A minibinder for a Fictibacillus ABM domain-containing protein

The starting design is a 70-residue minibinder that lays its first helix against an ABM domain-containing protein from Fictibacillus, with loops, strands and a second helix adding contacts around it. All structures and binding effects here are inferred by computation, not observed in experiments.

Target sequence: MKTYITYGTTDYLSSHQEKYNQALLLEGDSNSALVYETDGENPFTEKHEYDVINQRGSLSGAGFVVMNHVPVTEDGRSLFEERFQNRAGLVESEPGFIGIRVLRPLHQDPYIIMTLWNSHADFINWQQSKAYEEAHKDRGTSKGLPETLFSGKSFVKEYMVVQ

Starting design: MKLSELTEITEDVFDELFMFSGGASSAYGEVDPDLKLYQASENDNFTLYYDKDGNYYIKKTEEFKKLINR

In silico complex, binder last:
């Protein structure tokens, strides 16, 4: 399973979505994204190409999408992926959760953790609830994060799904 | 930065917030040499930190604290 992404104006991408009716059109603040999940080839000119290394739920039915772009060093890729795999998996049980995709870049792009929500409000509710949780006494079954894990700044893009 | 400004969180809470909330941040490198803290992410509501000993922290904005007042 592969994911291909192309960026552009909503008007431009709308014509591509019409050709690929399974593609997810995401309207952002400054730029929009068209996300295409397939076992086939990249239909786009841009080479934003990913392996789907972890997935839950569907790309359909979402109203709001968060893309967390995480630049990971080549040496850090295995640790990052293991850390994601070994997480507690709590977000999947939240009200309004629709799906997750973890996208491993084939080229020099950051990893993308894509989380799909029924609504923006559902995401905000989860974020508020999770950030309110306090520390437990159990410190450090983890060895921490190595200083060389990230190759750059992470950044988040938030999108409304164009229905 | 003072440690009293931060709230310690578990690894599970840190991973969930870092992976699924994210933020625009200088997420690599040390941001406080006295506390040996590293910033992982920052958004309008909070900033996530970690140290090399496996401790994790959150710093909430005052606006966010008022919003989640519970």
């Amino acid at each position: 399973m592969k994911t291909y992404i192309t960026y552009g104006t909503t008007d431009y991408l709308s014509s591509h979505q019409e050709k690929y009716n399974q593609a997810l059109l995401l309207e952002g603040d400054s730029n929009s994204a068209l996300v295409y999940e397939t076992d086939g080839e990249n239909p786009f000119t841009e080479k934003h190409e990913y392996d789907v290394i972890n997935q839950r739920g569907s790309l359909s039915g979402a109203g709001f999408v968060v893309m967390n772009h995480v630049p990971v060093t080549e040496d850090g890729r295995s640790l990052f992926e293991e850390r994601f795999q070994n997480r507690a998996g709590l977000v999947e049980s939240e009200p309004g959760f629709i799906g997750i995709r973890v996208l491993r870049p084939l080229h020099q792009d950051p990893y993308i953790i894509m989380t799909l929500w029924n609504s923006h409000a559902d995401f905000i509710n989860w974020q508020q609830s999770k950030a309110y949780e306090e520390a437990h006494k159990d410190r450090g079954t983890s060895k921490g994060l190595p200083e060389t894990l990230f190759s750059g700044k992470s950044f988040v893009k938030e999108y409304m799904v164009v229905q | 930065m003072k440690l009293s400004e931060l709230t310690e969180i578990t690894e599970d809470v840190f991973d969930e917030l870092f992976m699924f909330s994210g933020g625009a941040s200088s997420a690599y490198g040390e941001v406080d040499p006295d506390l040996k803290l590293y910033q992982a992410s920052e958004n309008d509501n909070f900033t996530l930190y970690y140290d090399k000993d496996g401790n994790y922290y959150i710093k909430k904005t005052e606006e966010f604290k008022k919003l989640i007042n519970r």

At the end of the binder's first helix, Met19 and Phe20 sit among the target's Phe84, Ile113 and Trp126. Earlier in that helix, Glu11 and Asp15 pair with target Arg83, and Glu16 with target Arg87. This design is our first running best.

1. Problem: What happens if we swap binder Glu16 to Arg, in the first helix? Solution: The swap is predicted to be damaging and is dropped. Glutamate forms a salt bridge with target Arg87 and a hydrogen bond to the backbone of target Val91. Arginine loses both and puts its positive charge near target Lys130, so repulsion probably adds to the cost.

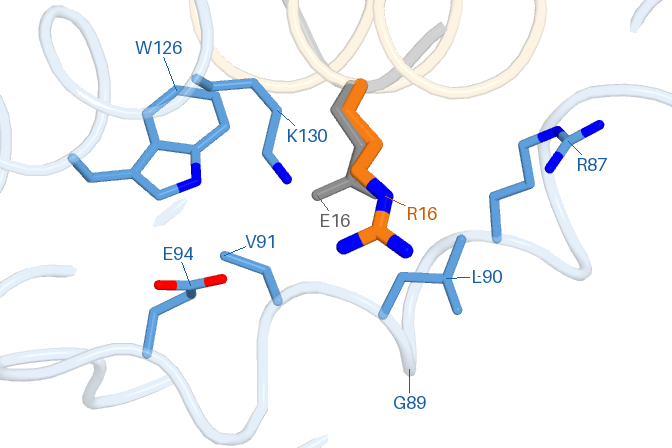
Binder Glu16 to Arg, with the old side chain gray, the new one orange, and target residues including Arg87, Val91 and Lys130 blue. Here and below, any dashes link polar atoms that lie close in one sampled model; only those that persist from model to model count as bonds in the text.

2. Problem: How does binder Glu16 to Trp fare? Solution: It is predicted to be severely damaging, so glutamate stays. The binder can no longer be placed reliably, leaving no new contacts to inspect. The large, rigid indole may not fit where glutamate lies against target Leu90, Val91 and Lys130.

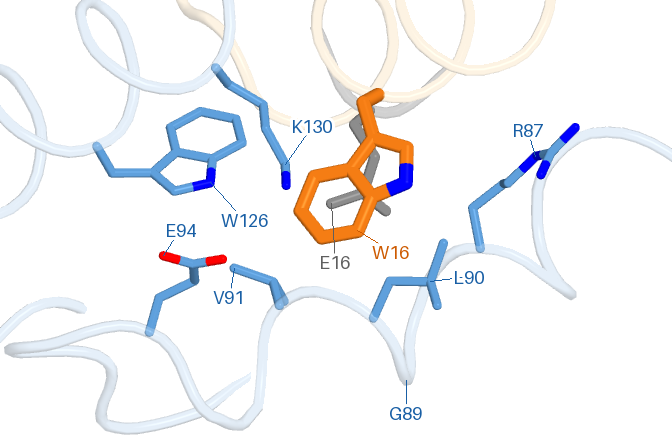
Binder Glu16 to Trp, shown with target Arg87, Leu90, Val91 and Lys130.

3. Problem: What does binder Tyr38 to Phe do in the first strand? Solution: This swap is predicted to be tolerated, leaving the running best unchanged. Removing the hydroxyl costs a hydrogen bond to target Glu147, but the ring still rests against that residue. The bond seems to contribute little here.

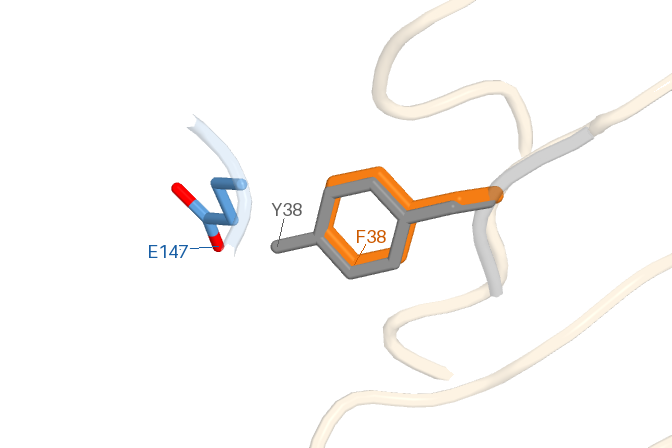
Binder Tyr38 to Phe beside target Glu147.

4. Problem: What follows from binder Ser21 to Phe, at the end of the first helix? Solution: A strongly damaging effect is predicted, and the swap is dropped. Serine touches target Trp126 and hydrogen-bonds to target Gln127, whereas the variant has no dependable binding arrangement. There is probably too little room for a phenyl ring.

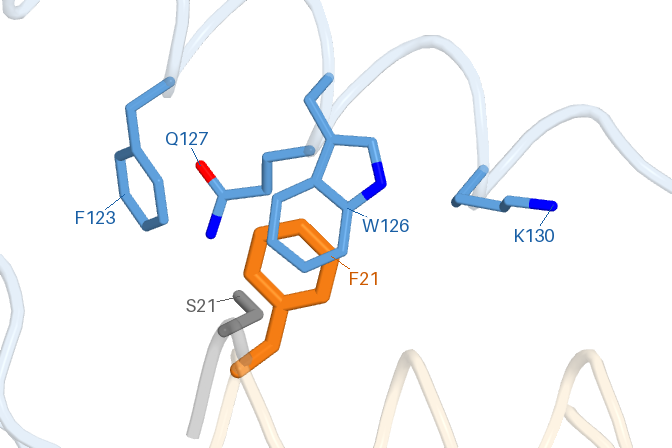
Binder Ser21 to Phe, with target Phe123, Trp126 and Gln127.

5. Problem: What about binder Tyr50 to Lys, in the second strand? Solution: Lysine is predicted to be tolerated, but is not adopted. Tyrosine leans on target Leu145, while lysine hydrogen-bonds to that residue's backbone. A polar contact may be compensating for the lost packing.

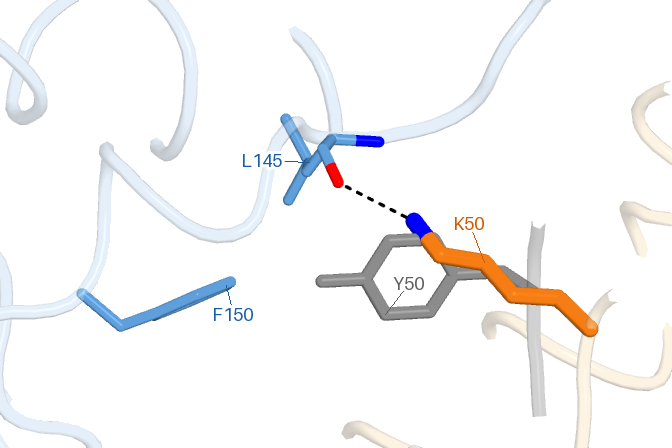
Binder Tyr50 to Lys near target Leu145 and Phe150.

6. Problem: How does the design respond to binder Ile58 to Tyr, in the third strand? Solution: The predicted effect is neutral, and isoleucine stays. Packing against target Ala131 gives way to glancing contact with target Gln127, Gln128 and Tyr132. The binder shifts, gaining and losing contacts elsewhere in an apparently even exchange.

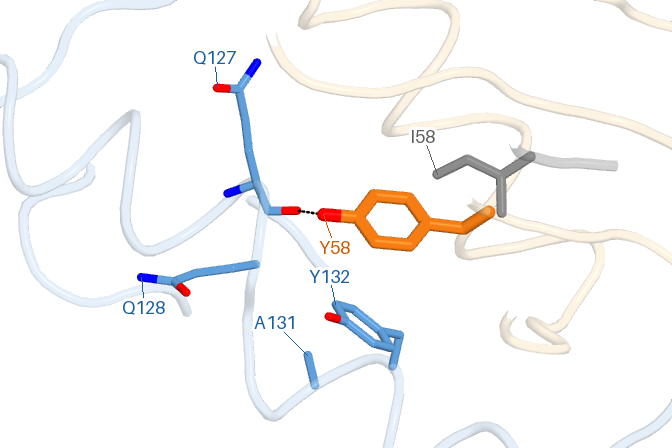
Binder Ile58 to Tyr, with target Gln127, Gln128, Ala131 and Tyr132.

7. Problem: What if we combine binder Glu11 to Gln, Phe20 to Asn and Ala27 to Ser? Solution: The set is predicted to be tolerated, but is not kept. Gln11 loses the salt bridge to target Arg83 and bonds to the backbone of target Lys143. Asn20 retains target Thr115 and Trp126 but gives up much hydrophobic packing, while loop residue 27 still only grazes target Lys153. The contacts do not explain why these losses cost so little.

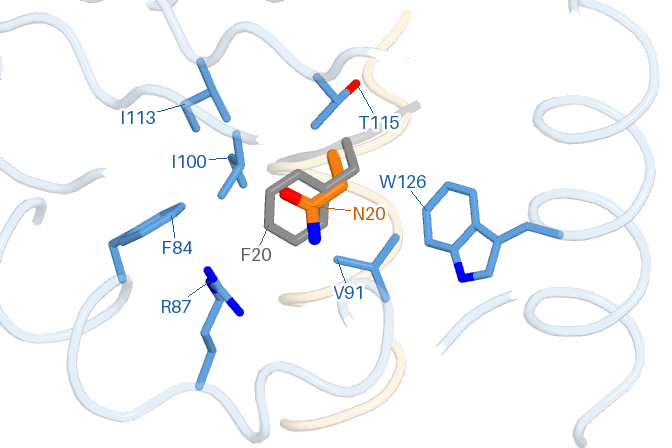
Binder Phe20 to Asn among target Phe84, Ile113, Thr115 and Trp126.

8. Problem: What comes of binder Leu17 to Gln, Gly22 to Thr and Ile68 to Met? Solution: Together they are predicted to be severely damaging and are discarded. Originally, Leu17 contacts target Lys130 and Ala131, loop residue Gly22 skims target Asn68 and Val156, and Ile68 in the second helix meets target Gln128 and Tyr132. No credible placement remains. Lost hydrophobic packing or a crowded turn could be responsible, but neither is isolated.

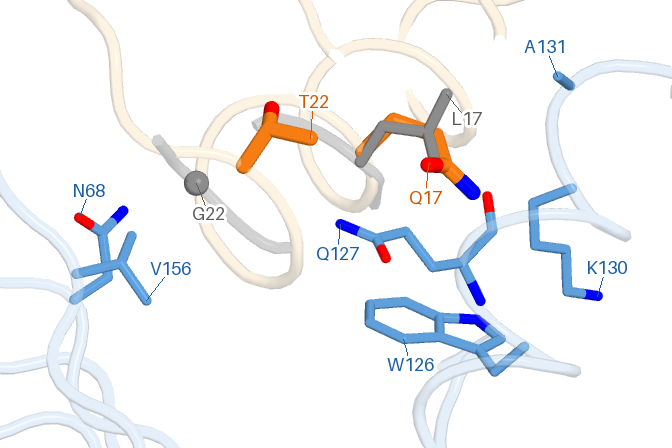
Binder Leu17 to Gln and Gly22 to Thr, with target Asn68, Lys130, Ala131 and Val156.

9. Problem: And binder Leu17 to Gly, alone? Solution: The prediction is again severely damaging, so leucine stays. The binder's position becomes uncertain. Glycine has no side chain to lay against target Lys130 and Ala131, and it tends to loosen helices, so both packing and shape may suffer.

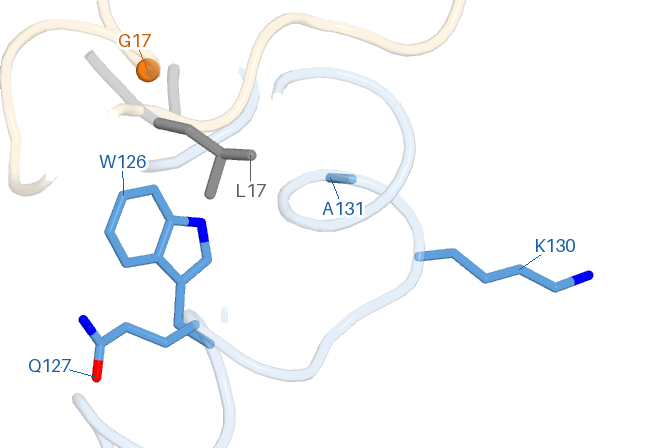
Binder Leu17 to Gly beside target Lys130 and Ala131.

10. Problem: What do binder Val13 to Leu, Ala24 to Val and Leu67 to Phe do together? Solution: They are predicted to be tolerated, without displacing the running best. In the first helix, Leu13 keeps target Lys130 but loses target Glu133. Loop residue 24 loses its faint contacts, while Phe67 in the second helix settles against target Gln128. These changes plausibly cancel.

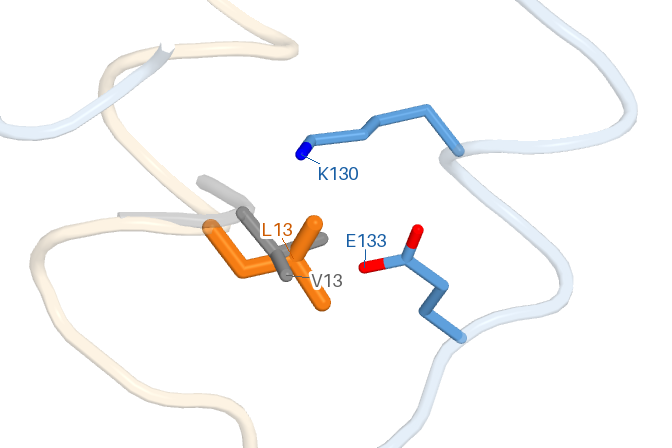
Binder Val13 to Leu, with target Lys130 and Glu133.

11. Problem: Where does binder Glu16 to Leu leave us? Solution: Leucine is predicted to be tolerated, though glutamate is retained. It still touches target Leu90 and Lys130, and although its salt bridge disappears, binder Glu11 and Asp12 now pair with target Arg87. The acid thus seems replaceable, suggesting that arginine suffers from its charge and tryptophan from its bulk.

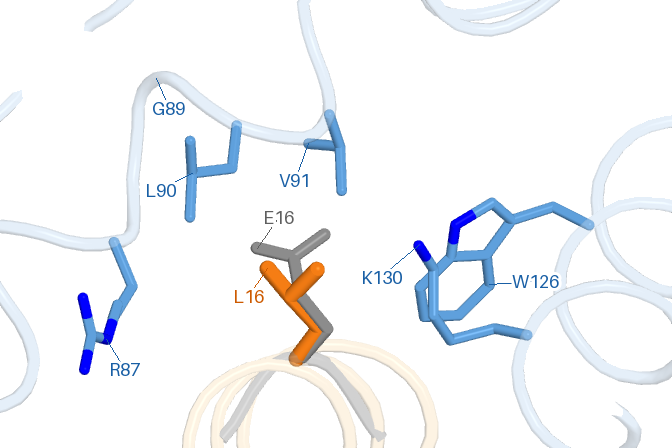
Binder Glu16 to Leu near target Arg87, Leu90 and Lys130.

12. Problem: What happens with binder Met19 to Phe, in the first helix? Solution: This swap is predicted to be advantageous and enters the running best. Phenylalanine preserves the backbone hydrogen bond to target Asn68 and the packing against target Arg83, Phe84 and Ile113, and also reaches target Phe80. Its ring probably fills this aromatic pocket better than flexible methionine.

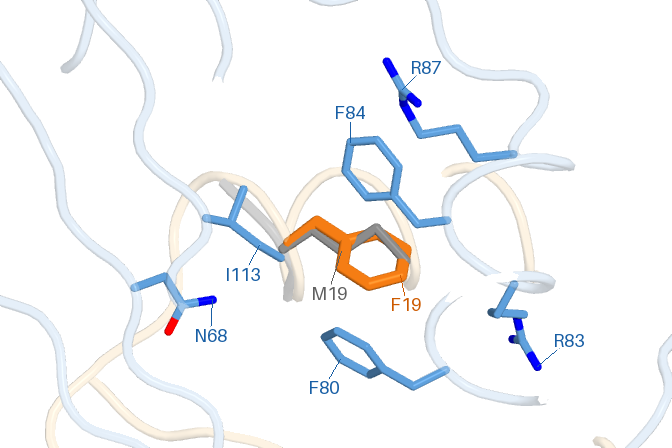
Binder Met19 to Phe among target Asn68, Phe80, Arg83, Phe84 and Ile113.

13. Problem: With Phe19 in place, how do binder Glu16 to Trp, Asn43 to Thr and Phe46 to Asn fare? Solution: The trio is predicted to be strongly damaging and is set aside. Beforehand, Glu16 pairs with target Arg87; on the strands, Asn43 brushes target Gln127 and Phe46 covers target Gln127 and Ala131. Afterward, no reliable complex emerges. Trial 2 makes tryptophan a likely cause, although the other swaps may contribute.

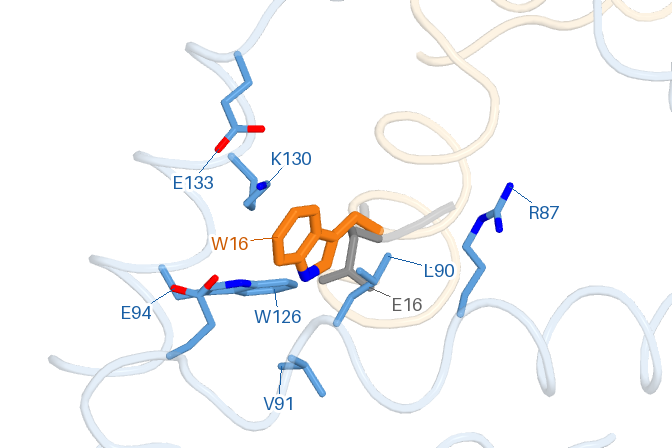
Binder Glu16 to Trp, with target Arg87, Val91 and Lys130.

14. Problem: What is the effect of binder Leu17 to Ile, Ser21 to Ala and Ala24 to Glu? Solution: The combination is predicted to be advantageous, and all three join Phe19 in the running best. Residue 17 moves from target Lys130 and Ala131 to target Tyr132. Ala21 loses the hydrogen bond to target Gln127 but stays against target Trp126. Glu24 turns a marginal loop contact into a salt bridge with target Lys153. Charge pairing and altered packing may both help, but we cannot divide the credit.

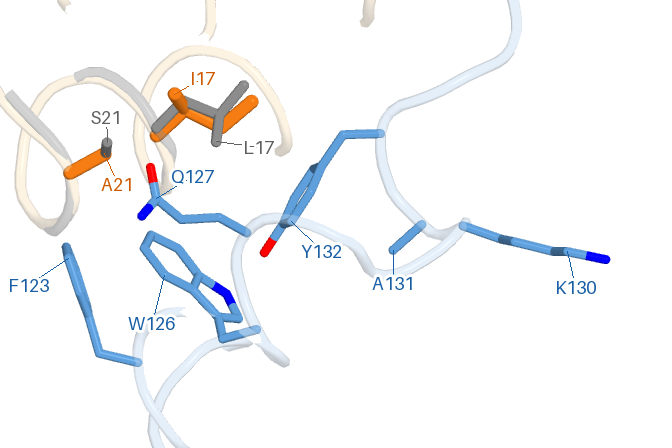
Binder Ser21 to Ala and Leu17 to Ile, with target Trp126, Gln127, Lys130 and Tyr132.

15. Problem: What if we now swap binder Val13 to Ser? Solution: Serine is predicted to be highly damaging and is not kept. Valine lies against target Tyr132 in the running best; serine instead hydrogen-bonds to target Glu133. Salt bridges from binder Glu8 to target Arg139 and binder Glu11 to target Arg83 also vanish. With leucine tolerated in trial 10, this position appears to prefer a nonpolar side chain.

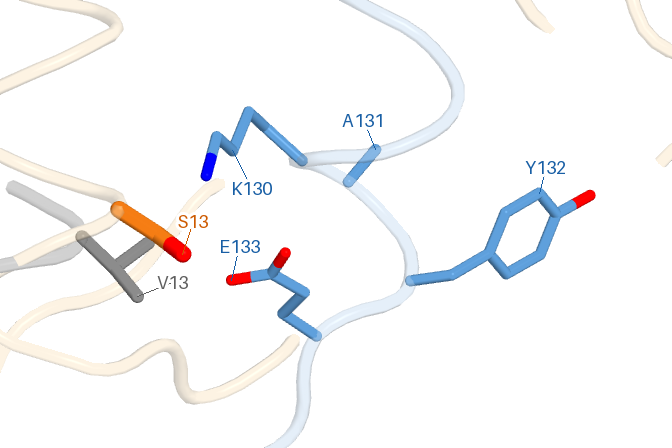
Binder Val13 to Ser beside target Tyr132 and Glu133.

16. Problem: How does binder Val13 to Ser behave alongside the loop swaps Tyr28 to Asp and Lys52 to Asp? Solution: This set is also predicted to be highly damaging, and the running best stands. Ser13 again trades target Tyr132 for Glu133, Asp52 loses lysine's salt bridge to target Glu147, and residue 28 has no lasting contact either way. Serine alone could account for a large loss, obscuring what the others do.

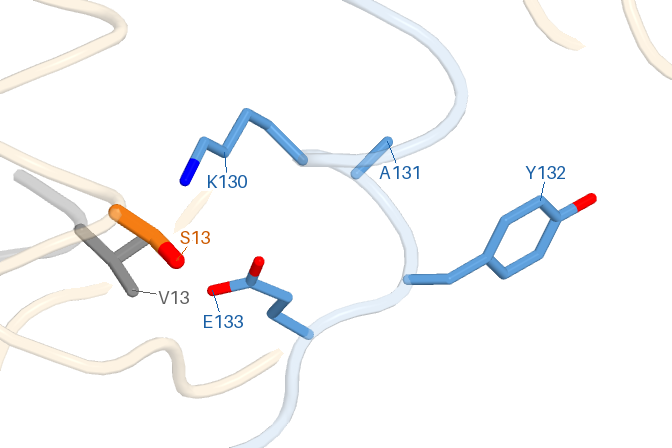
Binder Val13 to Ser, with target Lys130, Ala131, Tyr132 and Glu133.

17. Problem: What results from binder Pro33 to Glu, Tyr38 to Phe and Asp51 to Thr? Solution: A damaging effect is predicted, so none is carried forward. Phe38 loses its hydrogen bond to target Glu147, a change tolerated in the starting design. Loop residue 33 remains without stable contact, and strand residue 51 still just skirts target Gly144 and Leu145. These contacts leave the decline unexplained.

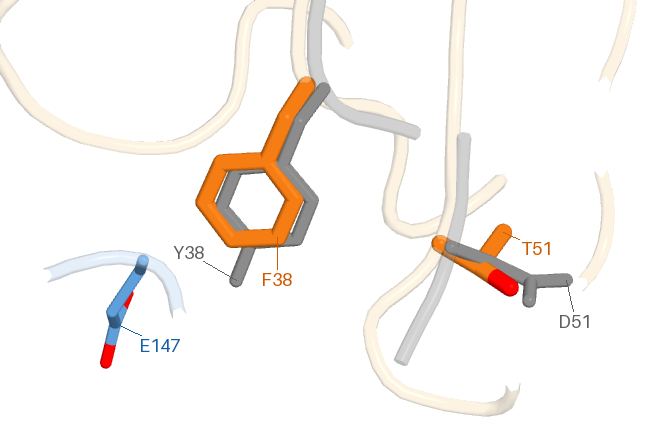
Binder Tyr38 to Phe and Asp51 to Thr, with target Glu147.

18. Problem: What does binder Phe14 to Ala do in the first helix? Solution: It is predicted to be severely damaging, and phenylalanine stays. The ring's contact with target Leu145 disappears, and binder Phe18 parts from target Phe80 while picking up Leu145. The large side chain may both cover the target and hold its neighbors in position.

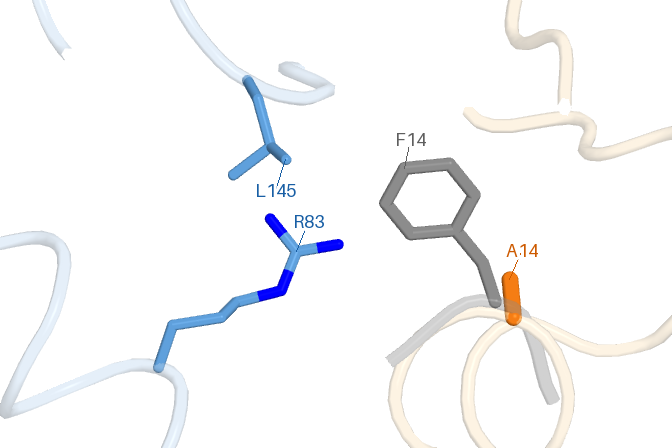
Binder Phe14 to Ala, with target Arg83 and Leu145.

19. Problem: What should we expect from binder Glu8 to Gln, Gly23 to Val and Lys52 to Asp, all in loops? Solution: They are predicted to be strongly damaging and are dropped. Glu8 and Lys52 pair with target Arg139 and Glu147, respectively, and Gly23 bonds through its backbone to target Ser154. The variant cannot be positioned with confidence. Lost charge pairs or a strained loop could explain this, but no single swap can be blamed.

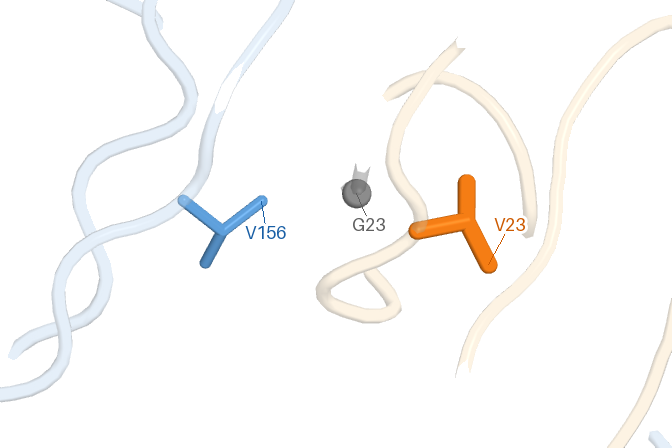
Binder Gly23 to Val beside target Val156.

The overall best is the design from trial 14, carrying Leu17 to Ile, Met19 to Phe, Ser21 to Ala and Ala24 to Glu. It is predicted to be far better than the start, and its interface is modelled with confidence.

Final design: MKLSELTEITEDVFDEIFFFAGGESSAYGEVDPDLKLYQASENDNFTLYYDKDGNYYIKKTEEFKKLINR

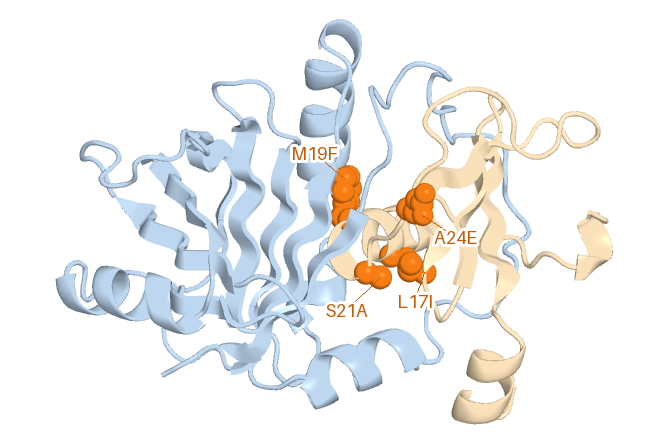
The whole final complex, with the target pale blue, the binder pale orange and side chains that differ from the start as orange spheres.

The predictions favor an interface carried by the binder's first helix: Phe19 among target Phe80, Phe84 and Ile113, Phe14 against target Leu145, aliphatic residues at 13 and 17 beside target Tyr132, and a small residue at 21 against target Trp126. Binder Phe20 packs widely, although asparagine is tolerated there in one combination.

Around this core, the favored design offers acids to target Arg83, Arg87, Arg139 and Lys153, and a lysine to target Glu147, though not every pair appears essential. On the binder, the predictions argue against arginine or tryptophan at 16, phenylalanine at 21, serine at 13, and trimming 14 to alanine or 17 to glycine. More tentatively, since only combined swaps test them, they favor keeping the glycines at 22 and 23.